# Tuning a nanobody against a Lachnospiraceae core-binding domain protein

The target is a core-binding (CB) domain-containing protein from Lachnospiraceae: MNEHLSAFVGYLTDKEKSKSTIESYTRYVKKFLKYVDGNEITKELVMQYRELLERKGSAYSTINLILISINCYFLILEFDLKITD

The starting binder is a nanobody: QVQLQESGGGLVQPGGSLRLSCAASGFTVSNAIMGWFRQAPGKEREFVAASSSRVGLTNYADSVKGRFTISTDNAKNTVYLQMNSLNSGDTAVYYCAAHIPRGLITLTGTGMDYWGQGTQVTVSS

In silico complex, binder last:
């Protein structure tokens, strides 16, 4: 898990994101991973997380950034996992 | 049905070039993680190159960086491996491989899902 977060940070760095942006996106992913708590990640679980963020009063623009960060993290993780033999 | 068909292998002199092709059917290569692996006799299969258009990532084994290039032709649904400056260490059966993401999260472990039959590359001494 931590090695995959490091790969995510490396990806964001290569895309020339600011330090504050990288810190925010990494925090978003960490909070989601804590929410998941090792359970299977399904569409329903992600929608439940979105609803949680809405109930907590997060702005829609912030919720969108959170979901984008989560999706990007998992696409990169999948790439790394599948090329490992 | 997912199928991967490699072609373009053969005998080549040291320092020469070859381009391998992998024609894919049953899925769209631009939606997949596409890769090339190789296996020399008596050795374990090793990673050579991979790409994902969805995240804009490409990766190469250290032994081929600067000599090999992975690319795609989406109109032909085909993935290529351009191999330049070949040496005897590149002699192997080369396999095309694919992973097709199924949704937002597909954490199903390591390794590619689909494999071609392989094409022989022999670099003569």
């Amino acid at each position: 898990m931590n090695e995959h977060l490091s790969a995510f940070v490396g990806y964001l760095t290569d895309k020339e994101k600011s330090k504050s942006t990288i810190e925010s996106y990494t925090r978003y992913v960490k909070k989601f991973l804590k929410y998941v708590d090792g359970n299977e990640i399904t569409k329903e679980l992600v929608m439940q997380y979105r609803e949680l963020l809405e109930r907590k009063g997060s702005a829609y623009s912030t919720i969108n950034l959170i979901l984008i960060s989560i999706n990007c993290y998992f696409l990169i993780l999948e790439f790394d996992l599948k090329i490992t033999d | 049905q997912v199928q991967l068909q490699e072609s373009g292998g053969g005998l080549v002199q040291p320092g020469g070039s070859l381009r391998l092709s992998c024609a894919a059917s049953g899925f769209t290569v631009s939606n997949a993680i596409m890769g090339w692996f190789r296996q020399a006799p008596g050795k374990e299969r090793e990673f050579v190159a991979a790409s994902s258009s969805r995240v804009g990532l490409t990766n190469y084994a250290d032994s081929v960086k600067g000599r090999f290039t992975i690319s795609t032709d989406n109109a032909k649904n085909t993935v290529y491996l351009q191999m330049n400056s070949l040496n005897s260490g590149d002699t192997a059966v080369y396999y095309c491989a694919a992973h097709i993401p199924r949704g937002l999260i597909t954490l199903t472990g390591t390794g590619m899902d689909y494999w071609g039959q392989g094409t022989q590359v022999t670099v003569s001494s």

The site is largely helical, centred on the target's Phe74 to Ile83, where hydrophobic side chains mix with charged ones. The nanobody meets it mainly through its CDR loops. Numbering is sequential along each chain, not an antibody scheme, and residues belong to the binder unless assigned to the target.

All structures and binding outcomes here are computer predictions, not measurements. Each round makes substitutions in the reference, the best design so far.

## 1. Thr108Pro/Gly109Asn/Gly111Tyr

All three original CDR3 residues hydrogen-bond to the target's Lys82, and Gly111 also pairs with the backbone of target Leu81. What does replacing them do to binding?

Predicted binding becomes far weaker, and the starting design remains the reference. The variant cannot be placed reliably on the target. Disrupted hydrogen bonding is a plausible cause, but no single substitution can be blamed.

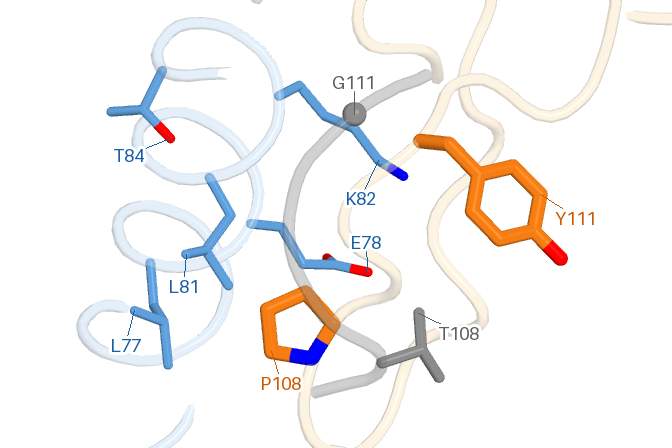
Gly111Tyr and Thr108Pro near target Glu78, Leu81 and Lys82, with old side chains gray, new ones orange and target residues blue. These views use one predicted model apiece and draw its polar contacts as dashes; the description keeps to bonds found in a majority of the models.

## 2. Gly111Ala

Gly111 bonds through its backbone to target Leu81 and Lys82. Is a variant with alanine here predicted to bind more strongly?

No, it appears to bind more weakly and is set aside. Its pose is uncertain, but the cost of a mere methyl group suggests that this position needs glycine's small size or backbone freedom.

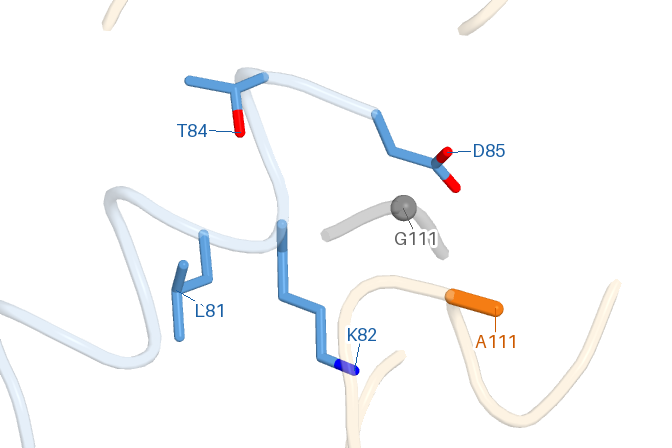
Gly111Ala beside target Leu81, Lys82, Thr84 and Asp85.

## 3. Gly109Glu/Met112Gln

Gly109's backbone bonds to target Lys82, while Met112 only grazes target Lys82 and Ile83. Can we replace both without losing binding?

No, predicted binding drops sharply, and the reference stands. No dependable complex emerges. Losing either glycine's flexibility or methionine's hydrophobicity might alter the shape of CDR3.

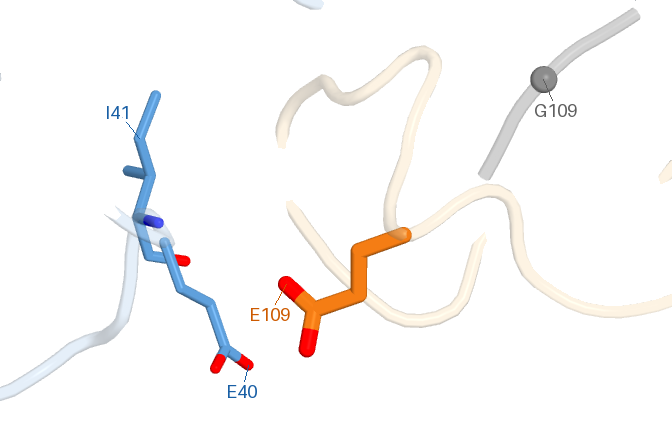
Gly109Glu, laid onto the reference pose, near target Glu40 and Ile41.

## 4. Ser51Leu

Ser51, in CDR2, makes only glancing contact with target Phe79. Is the effect of leucine on affinity positive, negative or null?

About null, by prediction, so the reference is unchanged. Leucine stays just as peripheral, which probably explains the indifference. Elsewhere, Ile33 loses contact with target Lys82 at no evident cost.

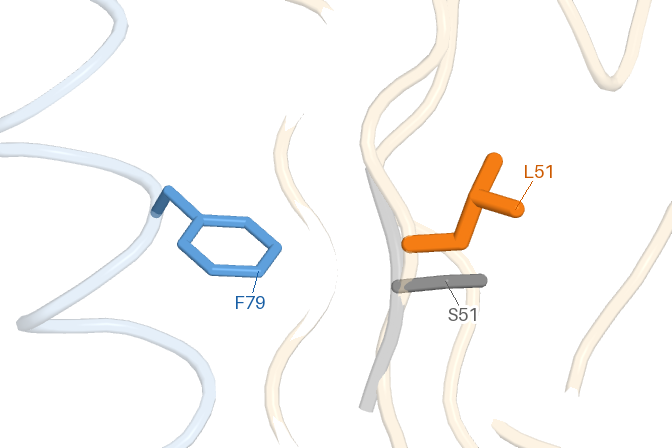
Ser51Leu near target Phe79.

## 5. Ser52Leu/Leu57Ser/Asn59Arg

These CDR2 positions surround target Phe79. Leu57 also touches target Tyr11 and Ile76, and Asn59 touches target Ile83. What consequence do the three substitutions have?

Modelled binding becomes stronger, making this the new reference. All three positions still meet target Phe79. Leu52 adds contact with target Leu75, and Arg59 forms a salt bridge with target Asp80. Ser57 gives up target Ile76, and Asp113 loses its salt bridge to target Lys82. The added hydrophobic contact and new charge pair may outweigh the losses, though their shares cannot be separated.

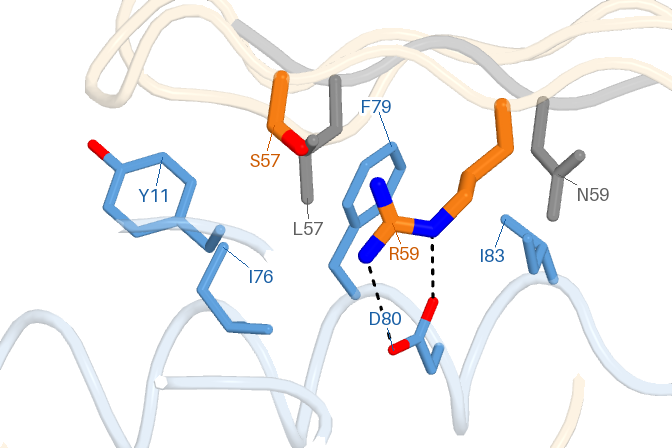
Asn59Arg and Leu57Ser with target Tyr11, Ile76, Phe79, Asp80 and Ile83.

## 6. Thr58Asn

Thr58, in CDR2, scarcely reaches target Phe79. Is the asparagine variant predicted to bind more strongly?

No, it appears comparable and is not kept. Asn58 is equally marginal to the interface, suggesting that one small polar side chain serves about as well as the other.

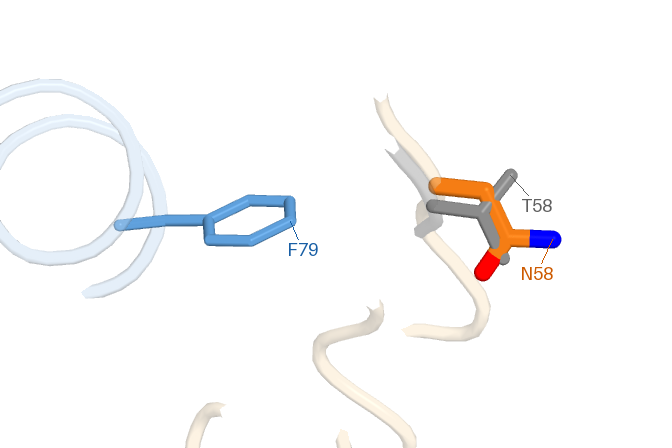
Thr58Asn near target Phe79.

## 7. His99Gln/Gly111Ala

In CDR3, His99 hydrogen-bonds to target Glu78 and rests against target Lys82, to which Gly111's backbone bonds. Can we make this pair of substitutions without sacrificing binding?

No, binding is expected to fall steeply, so the reference stays. The pose is unresolved. Gly111Ala is already unfavorable alone, and removing the histidine ring may add to the damage.

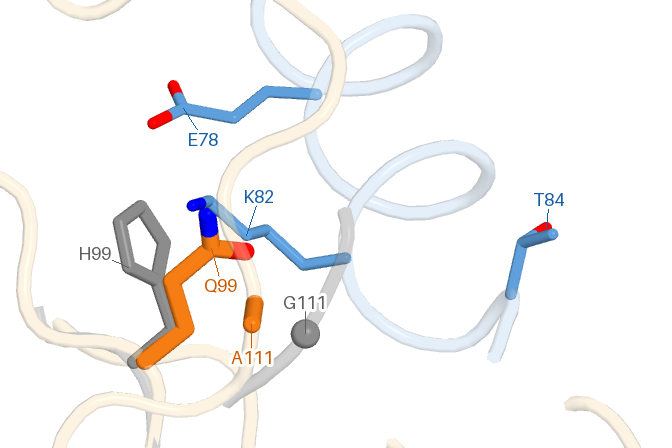
His99Gln/Gly111Ala, laid onto the reference pose, with target Glu78, Lys82 and Thr84.

## 8. Ser57Met/Ile105Asp

Ser57 lies against target Tyr11 and Phe79, and Ile105, in CDR3, against target Phe74. Which way, if any, do these substitutions move affinity?

The computed effect is negative, and neither is retained. Met57 adds contact with target Ile76, while Asp105 leaves target Phe74 for a salt bridge with target Lys43. Ile33 also loses contact with target Glu78. These exchanges do not clearly explain the decline, but they show that a new salt bridge is no guarantee of improvement.

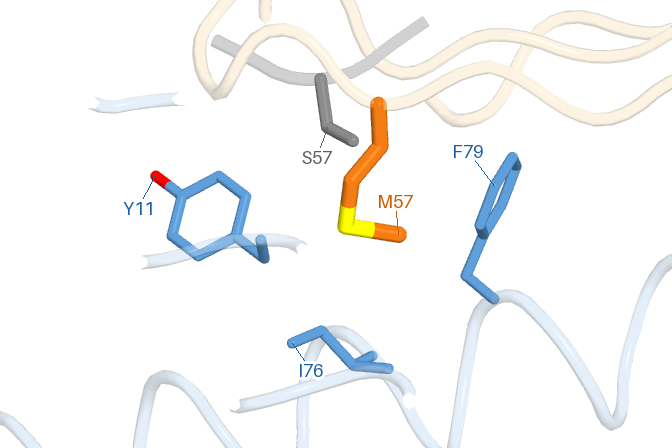
Ser57Met with target Tyr11, Ile76 and Phe79.

## 9. Met112Tyr

In the current reference, Met112 leans on target Lys82. What happens to binding with tyrosine in its place?

Predicted binding becomes much weaker, and methionine stays. There is no trustworthy pose to inspect, but a rigid ring may fit poorly where a flexible, nonpolar chain sits.

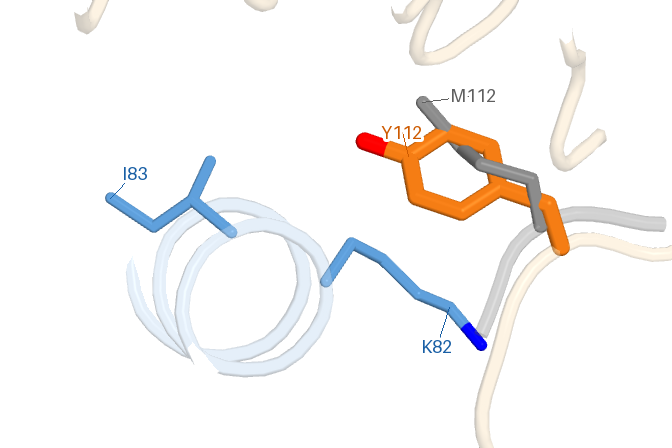
Met112Tyr beside target Lys82 and Ile83.

## 10. Ile33Trp/Gly111Gln

Ile33, in CDR1, touches target Glu78 and Phe79, while Gly111 pairs with the backbone of target Lys82. Is this variant predicted to bind more tightly?

No, it appears far weaker and is dropped. Its placement is uncertain. Losing Gly111 is a likely contributor, given round 2, so tryptophan's own effect is unknown.

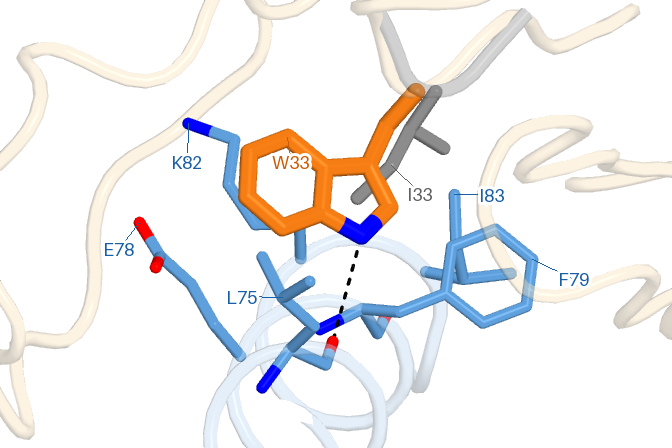
Ile33Trp with target Leu75, Glu78, Phe79 and Lys82.

## 11. Ile105Tyr/Gly109Leu

Ile105 contacts target Phe74, and Gly109's backbone bonds to target Lys82. Can we enlarge both and preserve binding?

No, modelled binding drops, leaving the reference in place. Tyr105 meets target Lys43 and Val46 instead, and Leu109 touches target Leu81 but loses the backbone bond. Val55 also loses its hydrogen bond to target Tyr11. The extra bulk may shift how the binder sits.

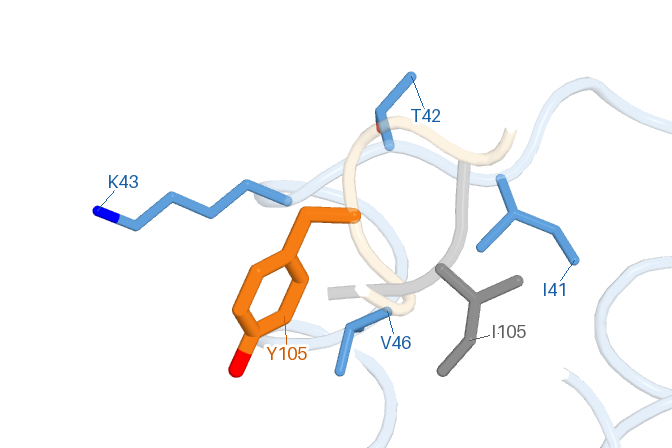
Ile105Tyr near target Ile41, Lys43 and Val46, with the old binder laid onto the new pose.

## 12. Ile33Arg/Ser57Glu/Gly109Leu

Ile33 touches target Glu78 and Phe79, Ser57 touches target Tyr11 and Phe79, and Gly109 bonds to target Lys82. Is the combined effect on affinity positive, negative or null?

Strongly negative in the prediction, so nothing carries forward. No reliable arrangement is found. Charges beside target Phe79 may be costly to bury, and Gly109Leu is again a suspect.

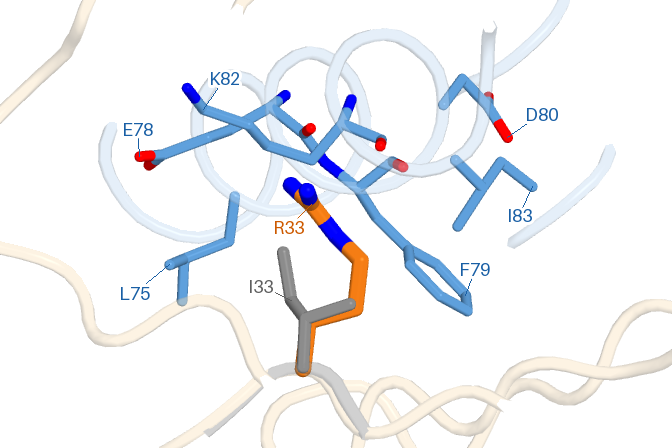
Ile33Arg, laid onto the reference pose, with target Glu78, Phe79, Asp80 and Lys82.

## 13. Leu104Ile/Ile105Gly

In CDR3, Leu104 rests on target Val46 and Ile105 on target Phe74. How does binding respond when both change?

Predicted binding becomes stronger, and this variant becomes the reference. Ile104 reaches both target Val46 and Phe74, while Gly105 only brushes target Ile41 and Thr42. Asp113 regains its salt bridge with target Lys82. Glycine may let the loop settle as its neighbor takes over the hydrophobic contact, though neither substitution is tested alone.

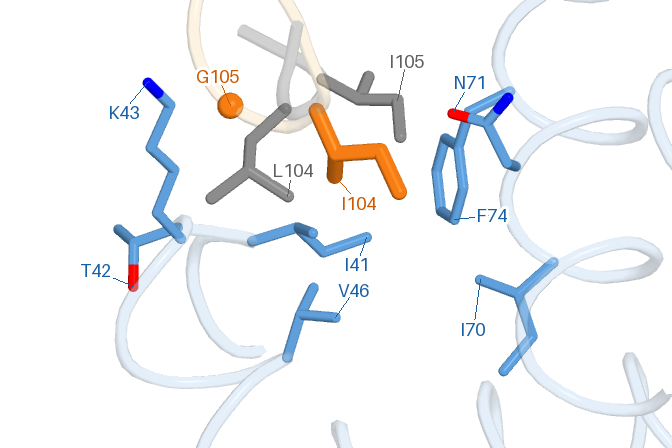
Leu104Ile/Ile105Gly with target Ile41, Thr42, Val46 and Phe74.

## 14. Ser51Leu/Pro101Asn

Ser51 sits at the fringe of target Phe79, and Pro101, in CDR3, contacts target Leu75 and Glu78. Is the double variant predicted to bind more strongly?

Yes, it appears to, and both substitutions enter the reference. Asn101 keeps contact with target Leu75 and hydrogen-bonds to target Glu78. Gly111 gains a backbone bond to target Leu81, although Gly109 loses its bond to target Lys82. Leu51 remains peripheral and is neutral alone in round 4, so asparagine is the likelier source of the gain.

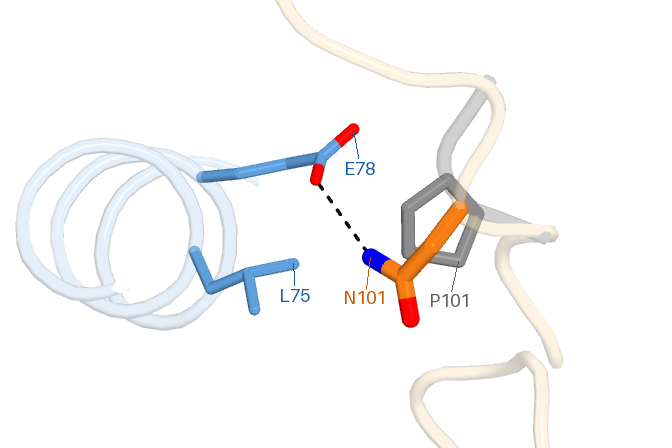
Pro101Asn beside target Leu75 and Glu78.

## 15. Ile104Tyr

Ile104 now touches target Ile41, Val46 and Phe74. Can we put tyrosine here without losing binding?

Yes, binding is expected to improve, and the variant becomes the reference. Tyr104 keeps those contacts, extends to target Thr42, Lys43, Ile70 and Asn71, and hydrogen-bonds to the backbone of that asparagine. Gly105 also pairs with the backbone of target Ile41. The ring probably fills this largely hydrophobic recess more completely, with its hydroxyl supplying a polar anchor.

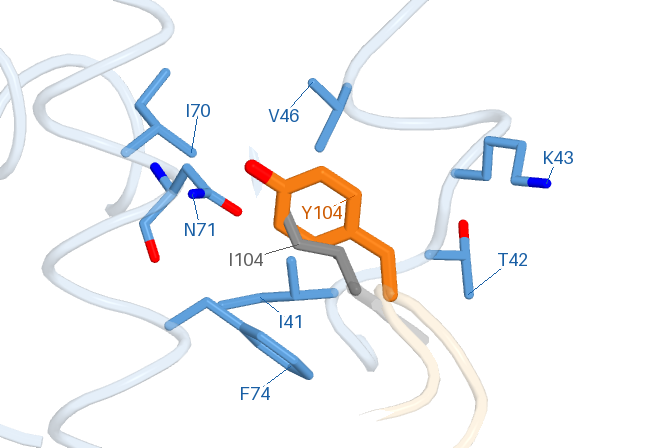
Ile104Tyr with target Ile41, Val46, Ile70, Asn71 and Phe74.

## 16. Leu52Ile/Arg59Tyr

Leu52 contacts target Leu75 and Phe79. Arg59 lies along target Phe79 and Ile83 and pairs with target Asp80. Do these substitutions raise affinity, lower it or leave it alone?

They lower computed affinity greatly, and the reference holds. The binding geometry is unclear. Tyrosine cannot form arginine's salt bridge, and isoleucine branches closer to the backbone than leucine; either difference could matter.

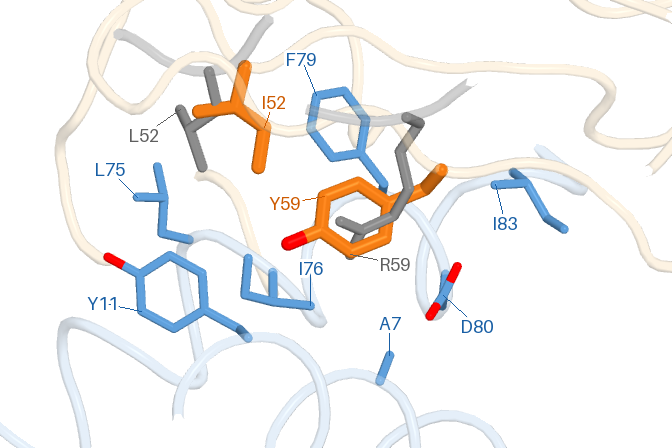
Leu52Ile/Arg59Tyr with target Leu75, Phe79, Asp80 and Ile83.

## 17. Ile33Phe/Thr58Arg/Arg59Lys

Ile33 touches target Glu78, Phe79 and Lys82, Thr58 skims target Phe79, and Arg59 bridges to target Asp80. What does changing all three do?

Predicted binding becomes far weaker, and the variant is discarded. Without a credible pose, the cause stays open: phenylalanine may crowd the interface, Arg58 adds charge, and lysine may not reproduce arginine's reach.

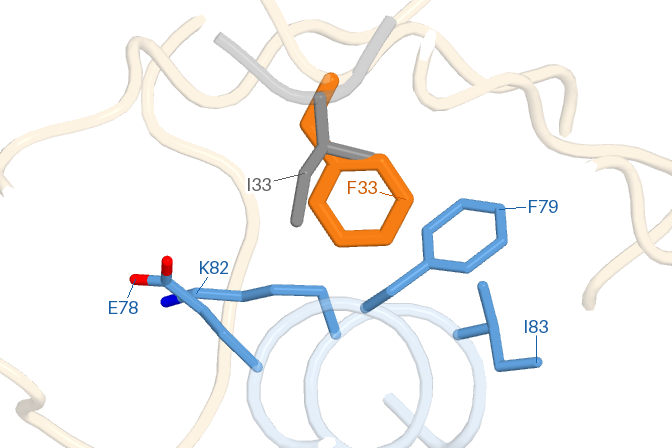
Ile33Phe with target Glu78, Phe79, Lys82 and Ile83.

## What this target wants from a binder

The best design comes from round 15 and is predicted to bind far better than the start. It carries Ser51Leu/Ser52Leu/Leu57Ser/Asn59Arg/Pro101Asn/Leu104Tyr/Ile105Gly.

Its sequence is: QVQLQESGGGLVQPGGSLRLSCAASGFTVSNAIMGWFRQAPGKEREFVAALLSRVGSTRYADSVKGRFTISTDNAKNTVYLQMNSLNSGDTAVYYCAAHINRGYGTLTGTGMDYWGQGTQVTVSS

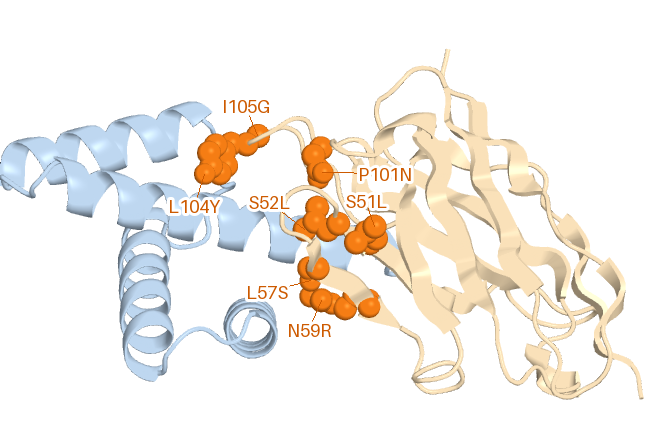
The final complex, with the target pale blue, the binder pale orange and side chains that differ from the start as orange spheres.

Around target Phe79, the predictions favor aliphatic side chains at binder positions 33 and 52, together with serine at 57 and an arginine at 59 that reaches target Asp80. For target Glu78, they favor hydrogen-bonding partners, His99 and Asn101. The recess by target Val46 and Phe74 is best served by tyrosine at 104, with glycine beside it at 105.

Along target Leu81 and Lys82, the predictions favor close backbone pairing, flanked by Met112 and the acidic Asp113. They argue most directly against adding a side chain at Gly111 or placing tyrosine at 112. Replacing Gly109 or Arg59, or putting bulky or charged residues at 33, also looks risky, although that evidence comes only from combined substitutions. Positions 51 and 58 lie at the margin, where the single substitutions tried make little predicted difference.